# An antibody Fv against TsaE

The starting design is an antibody Fv set against a largely helical face of TsaE, a tRNA threonylcarbamoyladenosine biosynthesis protein from Flavobacteriaceae. All structures and binding outcomes here are computed, and none comes from an assay.

Target: MTLVYTLEDLPDVAKKLISNIKHKIILFDASMGTGKTTLIKEICKQLGVQDVISSPTYSLVNEYKSNNGLIYHFDFYRIENEEEAYHIGFEEYLDSDAWVFIEWPDKIANLLPENVSKVKIDLLENQKRSLSYN

Starting design: VH: EVQLVESGGGLVQPGGSLRLSCAASGFTSNKSFMHWVRQAPGKGLEWVASIFLKSGNAYYADSVKGRFTISADTSKNTAYLQMNSLRAEDTAVYYCARQDVTRKSKPRLGMPYWGQGTLVTVSS VL: DIQMTQSPSSLSASVGDRVTITCRASQSFILNLAWYQQKPGKAPKLLIYSSSNLLSGVPSRFSGSRSGTDFTLTISSLQPEDFATYYCQQNANLPITFGQGTKVEIK

Co-folded model of the target and the binder:
Amino acid sequence: MTLVYTLEDLPDVAKKLISNIKHKIILFDASMGTGKTTLIKEICKQLGVQDVISSPTYSLVNEYKSNNGLIYHFDFYRIENEEEAYHIGFEEYLDSDAWVFIEWPDKIANLLPENVSKVKIDLLENQKRSLSYN
Amino acid sequence: EVQLVESGGGLVQPGGSLRLSCAASGFTSNKSFMHWVRQAPGKGLEWVASIFLKSGNAYYADSVKGRFTISADTSKNTAYLQMNSLRAEDTAVYYCARQDVTRKSKPRLGMPYWGQGTLVTVSS
Amino acid sequence: DIQMTQSPSSLSASVGDRVTITCRASQSFILNLAWYQQKPGKAPKLLIYSSSNLLSGVPSRFSGSRSGTDFTLTISSLQPEDFATYYCQQNANLPITFGQGTKVEIK
Repeated sequence: MTLVYTLEDLPDVAKKLISNIKHKIILFDASMGTGKTTLIKEICKQLGVQDVISSPTYSLVNEYKSNNGLIYHFDFYRIENEEEAYHIGFEEYLDSDAWVFIEWPDKIANLLPENVSKVKIDLLENQKRSLSYN
Repeated sequence: EVQLVESGGGLVQPGGSLRLSCAASGFTSNKSFMHWVRQAPGKGLEWVASIFLKSGNAYYADSVKGRFTISADTSKNTAYLQMNSLRAEDTAVYYCARQDVTRKSKPRLGMPYWGQGTLVTVSS
Repeated sequence: DIQMTQSPSSLSASVGDRVTITCRASQSFILNLAWYQQKPGKAPKLLIYSSSNLLSGVPSRFSGSRSGTDFTLTISSLQPEDFATYYCQQNANLPITFGQGTKVEIK
């Protein structure tokens, strides 16, 4: 499914994504500056998170409390070796019943399970974005 | 039964070298970290180095970087710590520890397996 | 570097007491806290991994919890074999760091 949107449309896009996404483990495949973190913030907001939401700064993962459980937000941008994800217990988070949002998933491709949802964001002209998901 | 046994400790002069060994038995996967952790007499625990057995990638504490080298020989199921340019502050009991990170490991975090340690004394 | 500030450095307690030990992390992390018990002349023994998960074979009187950057080890009813030094350990970032230790002594 593919949507074209501006940042003003983001609440409706996030709501539609949450309603239609098949898996709680979601990979965000997007280049820097496409608004993937902004989309993740809106998804968290729609799920009832009241905390301040930002990309992880010093650890690879943040935790948020939602209406119906926990959300783990990973950012693997700075990872150098895939085993660093093993070291921090990435698979412990996958075995939880939480939402798991993963930025830069290609950095840890060999650790990903089969049952994940993929979200791809591309930057278009005139501040528009294209979102594809399965 | 799972076991880790350290060897190679002893008395050495400042500036000298020593090689520690950690022989492992009862482990079946190379998706594991081997860690060296030391404890100076009467002091707490200090992480020294780690190696991921599958990749061979090594990680070091700043206090030992450039002087110590961690390595592994998977055919002998043994990790090593080559310690060069030893200083008095390197005097400690050196433990090896193992962390398995396979999908089915419990636990996958922390260090559930430890040897009994080998003493390194750096003294004139 | 993530520093782990462990408190208290020592405590005296009687058999049957509830004992609480705290580690405060200098930076936020979630699961990557372990608790170890060490007796004199012995290697550390893992008690708790992933902040709150009891290792198989560890008595249920031990528990771990997290509140923000504070991690707590609790012994609900201290037993004679629990007199030891306890360490927390983080592996959220390199370098791996330990707390300074808490010695639990007989009162």

The prefixes H: and L: mark the binder's heavy and light chains, each numbered sequentially; unprefixed residues belong to the target.

The heavy chain's CDR-H1 and CDR-H2 loops cover target Glu83, Tyr86 and His87, while CDR-H3 reaches the acidic Glu91, Glu92 and Asp95. The light chain lies across Ile88, Tyr93 and the strand residues Val61, Glu63 and Tyr72. Each trial is compared with the baseline, the best design so far.

## The helical face and its edges

Trial 1 combines H:p.Phe33Leu, L:p.Ser28Asp and L:p.Leu31Pro. H:Phe33, in CDR-H1, rests against Glu83 and His87. In CDR-L1, L:Ser28 grazes Ser59, and L:Leu31 lies on Tyr93 and hydrogen-bonds to it through its backbone. Is this variant better, worse or the same as the baseline for binding?

Prediction: Far worse. No reliable bound arrangement emerges. Leucine offers less surface than phenylalanine, and proline restricts the backbone and lacks an amide hydrogen, but no swap can be blamed individually.

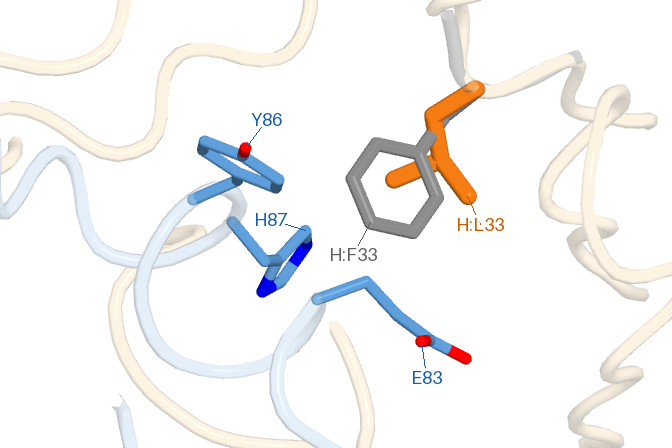
H:p.Phe33Leu beside Glu83, Tyr86 and His87, overlaid on the earlier design's pose, with the old side chain gray, the new one orange and target residues blue. Here and below, any dashes link polar atoms that lie close in one sampled model; some don't hold up in repeat predictions, and the text doesn't count them.

Trial 2 is H:p.Phe52Val, replacing a CDR-H2 ring that lies against Glu83 and Tyr86. True or false: the swap weakens binding.

Prediction: True, it becomes much weaker. The model cannot place the binder with confidence. Valine is hydrophobic too, but probably too short to cover the helix as the ring does.

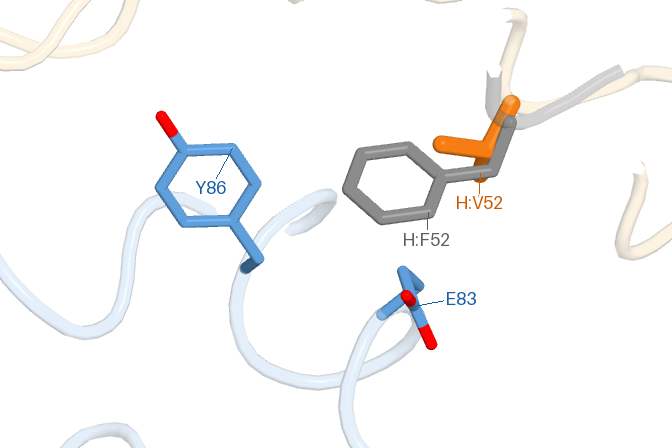
H:p.Phe52Val with target Glu83 and Tyr86.

Trial 3 is H:p.Arg108Asn. This CDR-H3 arginine lies along Glu91 and Glu92 and forms salt bridges with Glu92 and Asp95. Does binding survive intact?

Prediction: No, it weakens. The pose becomes uncertain. Short, neutral asparagine likely lacks the reach and positive charge that suit this acidic patch.

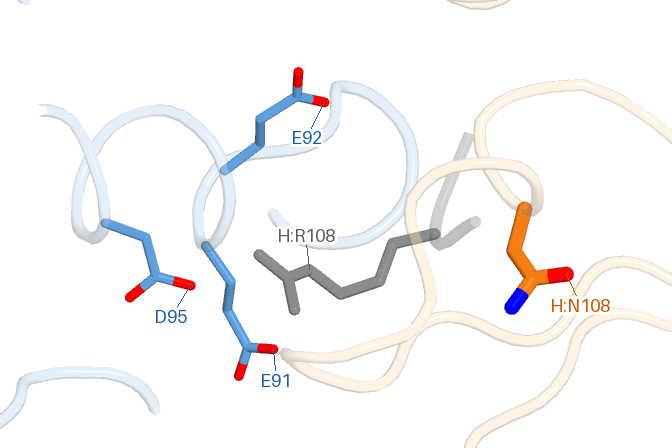
H:p.Arg108Asn with target Glu91, Glu92 and Asp95.

Trial 4 combines H:p.Phe52Ile, L:p.Ser28Arg and L:p.Ile96Trp. H:Phe52 covers Glu83 and Tyr86, L:Ser28 skims Ser59, and L:Ile96 in CDR-L3 leans on His87. Would this variant bind better or worse than the baseline?

Prediction: Much worse, with no dependable pose. Losing the H:Phe52 ring may be enough, as in trial 2, though a bulky tryptophan could also crowd His87.

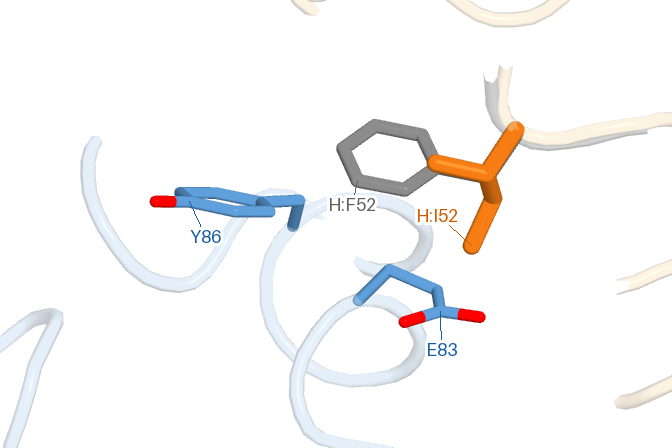
H:p.Phe52Ile with target Glu83 and Tyr86, overlaid on the earlier design's pose.

Trial 5 combines H:p.Phe52Met, L:p.Leu31Phe and L:p.Ser50Gly. These replace the ring on Glu83 and Tyr86, the leucine on Tyr93, and a CDR-L2 serine just brushing Glu92. Does the variant gain or lose affinity?

Prediction: It loses a great deal. No trustworthy pose is available to inspect. Removal of H:Phe52 is again a suspect, but the light-chain swaps may contribute.

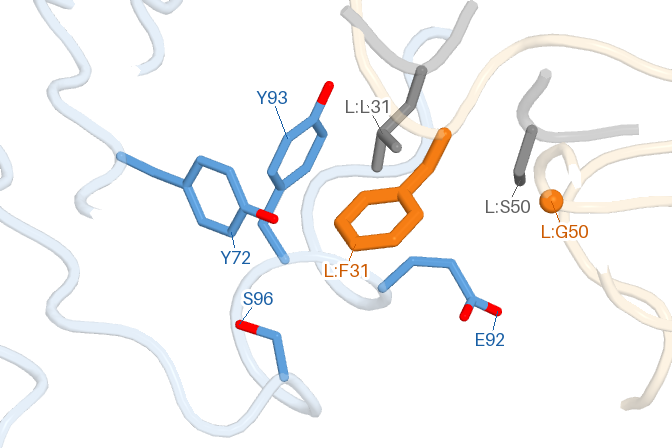
L:p.Leu31Phe and L:p.Ser50Gly with target Tyr72, Glu92, Tyr93 and Ser96.

## The light-chain loops

Trial 6 is L:p.Phe29Val, at a CDR-L1 position with no steady target contact. Is binding gained or reduced?

Prediction: Gained, and this becomes the baseline. Valine only brushes Tyr93, but nearby L:Asn32 now hydrogen-bonds to that tyrosine, while the L:Asn91 backbone loses its bond to His87. The benefit is probably indirect, with a smaller side chain letting the loop settle differently.

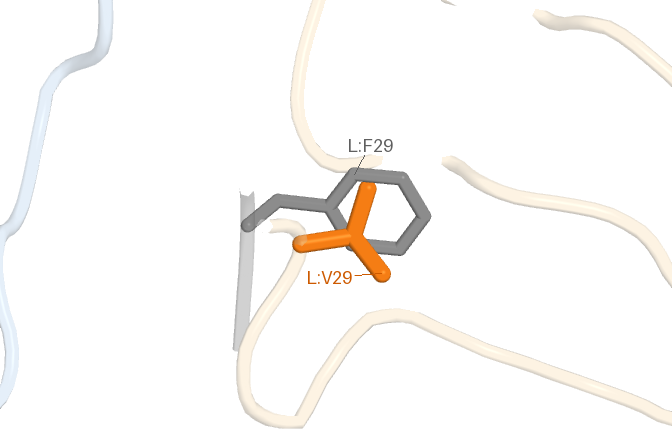
L:p.Phe29Val, with no target residue near enough to draw.

Trial 7 is L:p.Ala92Ile. This CDR-L3 alanine makes only glancing contact with Ile88. Is the variant better, worse or the same?

Prediction: Better, and the swap joins L:Val29 in the baseline. Isoleucine packs against Val61, although L:Asn32 stops packing on Ile88. The larger side chain likely fills hydrophobic space that alanine cannot reach.

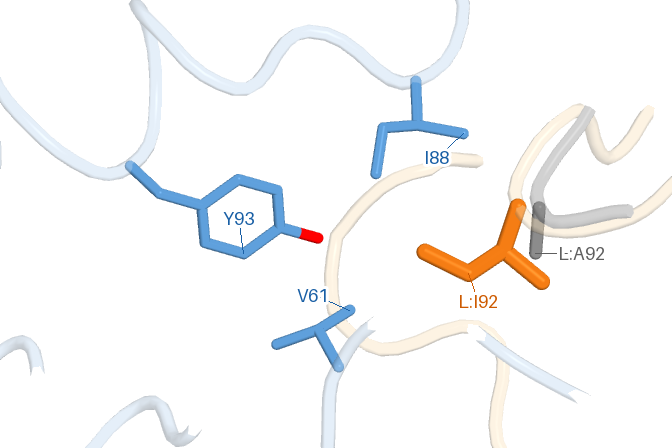
L:p.Ala92Ile with target Val61, Ile88 and Tyr93.

Trial 8 is L:p.Asn93Tyr. This CDR-L3 asparagine hydrogen-bonds to the backbone of Tyr58 and rests on Ser59, both in a target loop. True or false: the swap weakens binding.

Prediction: True, it becomes weaker. Tyrosine still rests on Ser59 but bonds to that residue's backbone instead. The compact amide may fit this loop better, though the contacts alone do not explain the loss.

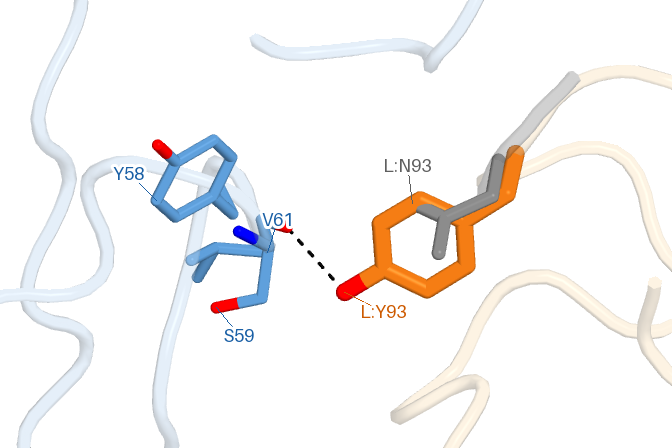
L:p.Asn93Tyr with target Tyr58, Ser59 and Val61.

## From Glu83 to Tyr93

Trial 9 combines H:p.Phe33Leu, H:p.Phe52Met and L:p.Asn93Lys. Both rings touch Glu83, with H:Phe33 also on His87 and H:Phe52 on Tyr86; L:Asn93 holds the Tyr58 loop. Does binding survive intact?

Prediction: No, it weakens. Leucine keeps only His87, methionine lies on Glu83 and His87, and lysine finds no lasting partner. H:Asn57 and H:Tyr59 also lose their bonds to Asn81. New contacts elsewhere, including L:Ser50 with Glu92, apparently fail to compensate, and the cost cannot be divided among the swaps.

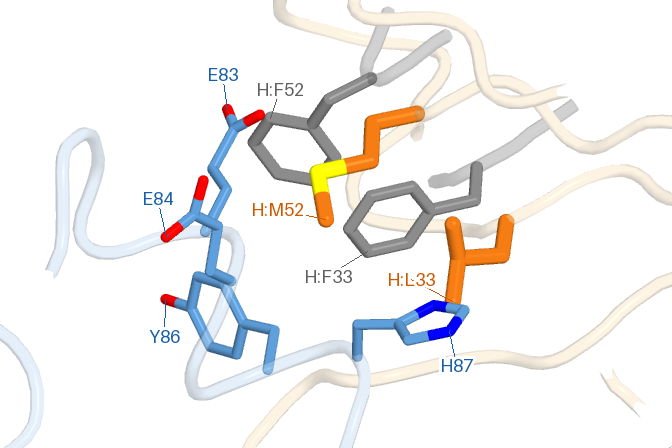
H:p.Phe52Met and H:p.Phe33Leu with target Glu83, Glu84, Tyr86 and His87.

Trial 10 is H:p.Leu109Ser. This CDR-H3 leucine sits against Ile88, Gly89 and Glu92. Would the variant bind better or worse?

Prediction: Worse than the baseline. Serine hydrogen-bonds to Glu92 through both side chain and backbone, but the leucine's packing disappears. Neighboring H:Arg108 trades its Glu92 salt bridge for a backbone hydrogen bond, and L:Asn91 releases the His87 backbone. In this setting, the new polar contacts seem not to repay the losses.

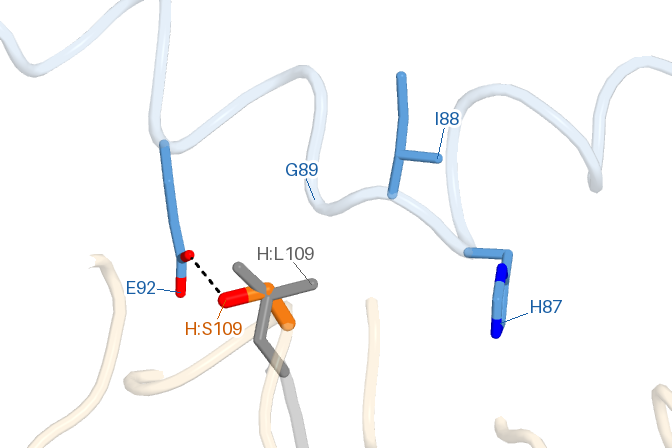
H:p.Leu109Ser with target His87, Ile88, Gly89 and Glu92.

Trial 11 is L:p.Ile30Pro. This CDR-L1 isoleucine spans Val61, Asn62, Glu63, Tyr72 and Tyr93. Does the variant gain or lose affinity?

Prediction: Neither; affinity is about unchanged, and the baseline stays. Proline keeps Glu63 and Tyr93, L:Ile92 picks up Ile88, and H:Phe52 slips off Tyr86. A more rigid loop may offset the smaller footprint.

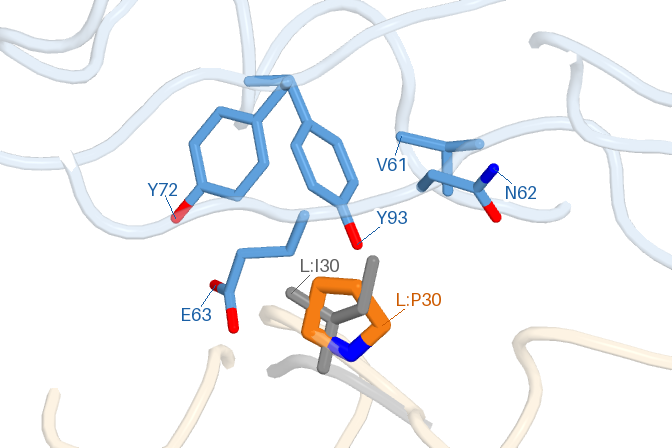
L:p.Ile30Pro with target Val61, Asn62, Glu63, Tyr72 and Tyr93.

Trial 12 is L:p.Asn91Ala, removing a CDR-L3 side chain that hydrogen-bonds to the His87 backbone. Is binding gained or reduced?

Prediction: Reduced. Alanine only grazes His87 and Ile88. L:Asn32 also loses its bond to Tyr93, and H:Leu109 leaves Ile88, suggesting that the asparagine helps position its neighbors.

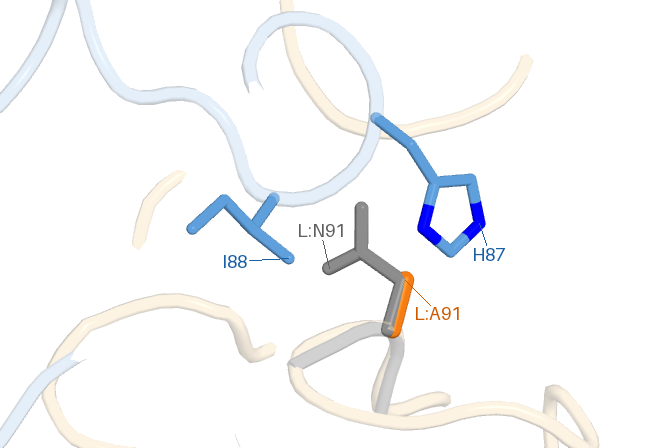
L:p.Asn91Ala with target His87 and Ile88.

Trial 13 is H:p.Tyr59Leu. This CDR-H2 tyrosine hydrogen-bonds to Asn81 and Glu83. Is the variant better, worse or the same?

Prediction: About the same, so the baseline keeps tyrosine. Leucine makes no steady target contact. The lost bonds may be worth little because H:Ser55 and H:Asn57 already engage Glu83.

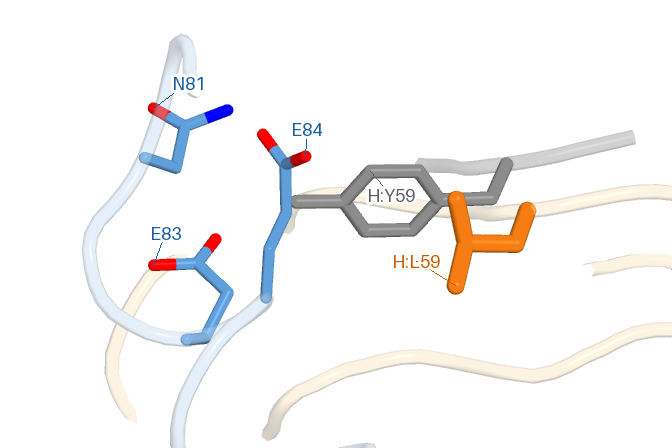
H:p.Tyr59Leu with target Asn81, Glu83 and Glu84.

## Across the interface

Trial 14 combines H:p.Phe33Tyr, H:p.Gln99Asn and H:p.Arg103Asn. H:Phe33 lies on Glu83 and His87. In CDR-H3, H:Gln99 skims His87, and H:Arg103 now rests on Glu91 and forms a salt bridge with it. True or false: these swaps weaken binding.

Prediction: True, and by a wide margin. No convincing pose remains. The added hydroxyl may fit poorly, or the lost charge may matter, but this trial cannot separate the causes.

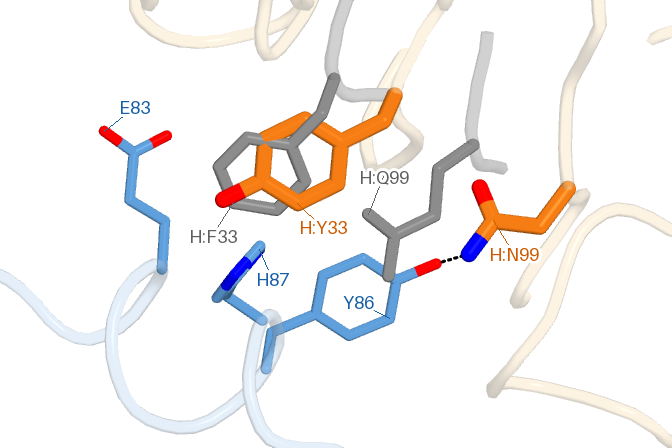
H:p.Phe33Tyr and H:p.Gln99Asn with target Glu83, Tyr86 and His87.

Trial 15 combines H:p.Ser55Tyr, L:p.Val29Leu and L:p.Ile92Pro. H:Ser55 in CDR-H2 hydrogen-bonds to Glu83, L:Val29 brushes Tyr93, and L:Ile92 packs against Val61. Does binding survive intact?

Prediction: No, it weakens sharply. Tyrosine bonds to and rests on Glu82 instead, leucine still only brushes Tyr93, and proline leaves Val61 to graze His87 and Ile88. H:Leu109 also loses Ile88. Giving up the Val61 contact from trial 7 is a plausible part of the cost.

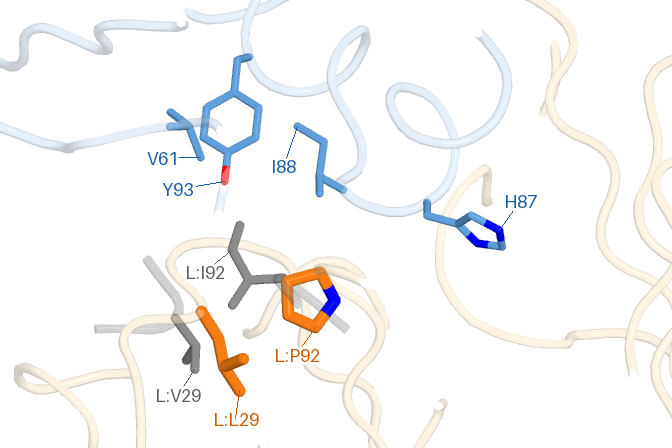
L:p.Ile92Pro and L:p.Val29Leu with target Val61, His87, Ile88 and Tyr93.

Trial 16 combines H:p.Arg108Lys, H:p.Leu109Ser and L:p.Ile30Pro. H:Arg108 forms salt bridges with Glu91, Glu92 and Asp95; H:Leu109 covers Ile88, Gly89 and Glu92; and L:Ile30 spans the strands and Tyr93. Would this variant bind better or worse?

Prediction: Better, and all three swaps enter the baseline. Lysine lies along Glu91 and Glu92 without a salt bridge, and its backbone joins the serine in hydrogen-bonding to Glu92. Proline contacts Val61, Glu63, Tyr72 and Tyr93. L:Leu31, L:Asn32 and L:Tyr49 gain packing on Tyr72, Tyr93 and Glu92 respectively, while H:Phe52 leaves Tyr86 and H:Tyr59 releases Asn81.

Alone, the serine is unfavorable and the proline neutral. Lysine is never tried alone, so the gain belongs to the combination, which may seat the loops more snugly.

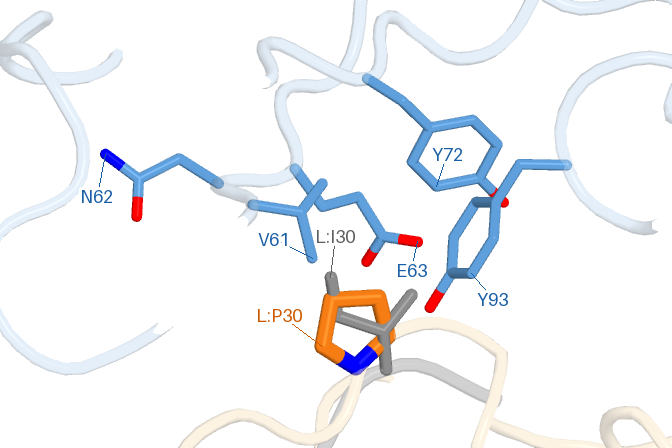
L:p.Ile30Pro with target Val61, Asn62, Glu63, Tyr72 and Tyr93.

## What this target wants

The best design is that of trial 16, carrying H:p.Arg108Lys, H:p.Leu109Ser, L:p.Phe29Val, L:p.Ile30Pro and L:p.Ala92Ile. It is predicted to bind far better than the start, with a confidently modelled interface.

Final design: VH: EVQLVESGGGLVQPGGSLRLSCAASGFTSNKSFMHWVRQAPGKGLEWVASIFLKSGNAYYADSVKGRFTISADTSKNTAYLQMNSLRAEDTAVYYCARQDVTRKSKPKSGMPYWGQGTLVTVSS VL: DIQMTQSPSSLSASVGDRVTITCRASQSVPLNLAWYQQKPGKAPKLLIYSSSNLLSGVPSRFSGSRSGTDFTLTISSLQPEDFATYYCQQNINLPITFGQGTKVEIK

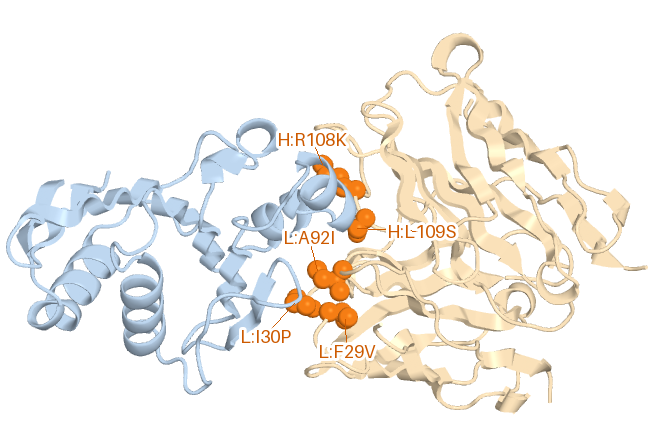
The final complex, with the target pale blue, the binder pale orange and side chains that differ from the start as orange spheres.

Over target Glu83, Tyr86 and His87, the predictions favor keeping H:Phe52 and probably H:Phe33, which is only ever changed in combination. Small polar H:Ser55 and H:Asn57 supply hydrogen bonds to Glu83, while those from H:Tyr59 appear dispensable.

Beside Glu91 and Glu92, they favor a long, positive side chain at H:108. Serine at H:109 is favored only together with H:Lys108 and L:Pro30.

Around Val61, Ile88 and Tyr93, they favor a compact valine at L:29, a hydrophobic isoleucine at L:92, and isoleucine or proline at L:30, with L:Leu31 and L:Asn32 against Tyr93. Asparagine is preferred at L:91 and L:93, although neither is among the final design's main contacts.

The predictions argue against aliphatic replacements for H:Phe52, a short neutral residue at H:108, alanine at L:91 and tyrosine at L:93. They also caution against judging a swap by its new hydrogen bonds alone, since the packing it gives up and the neighbors it moves can matter as much.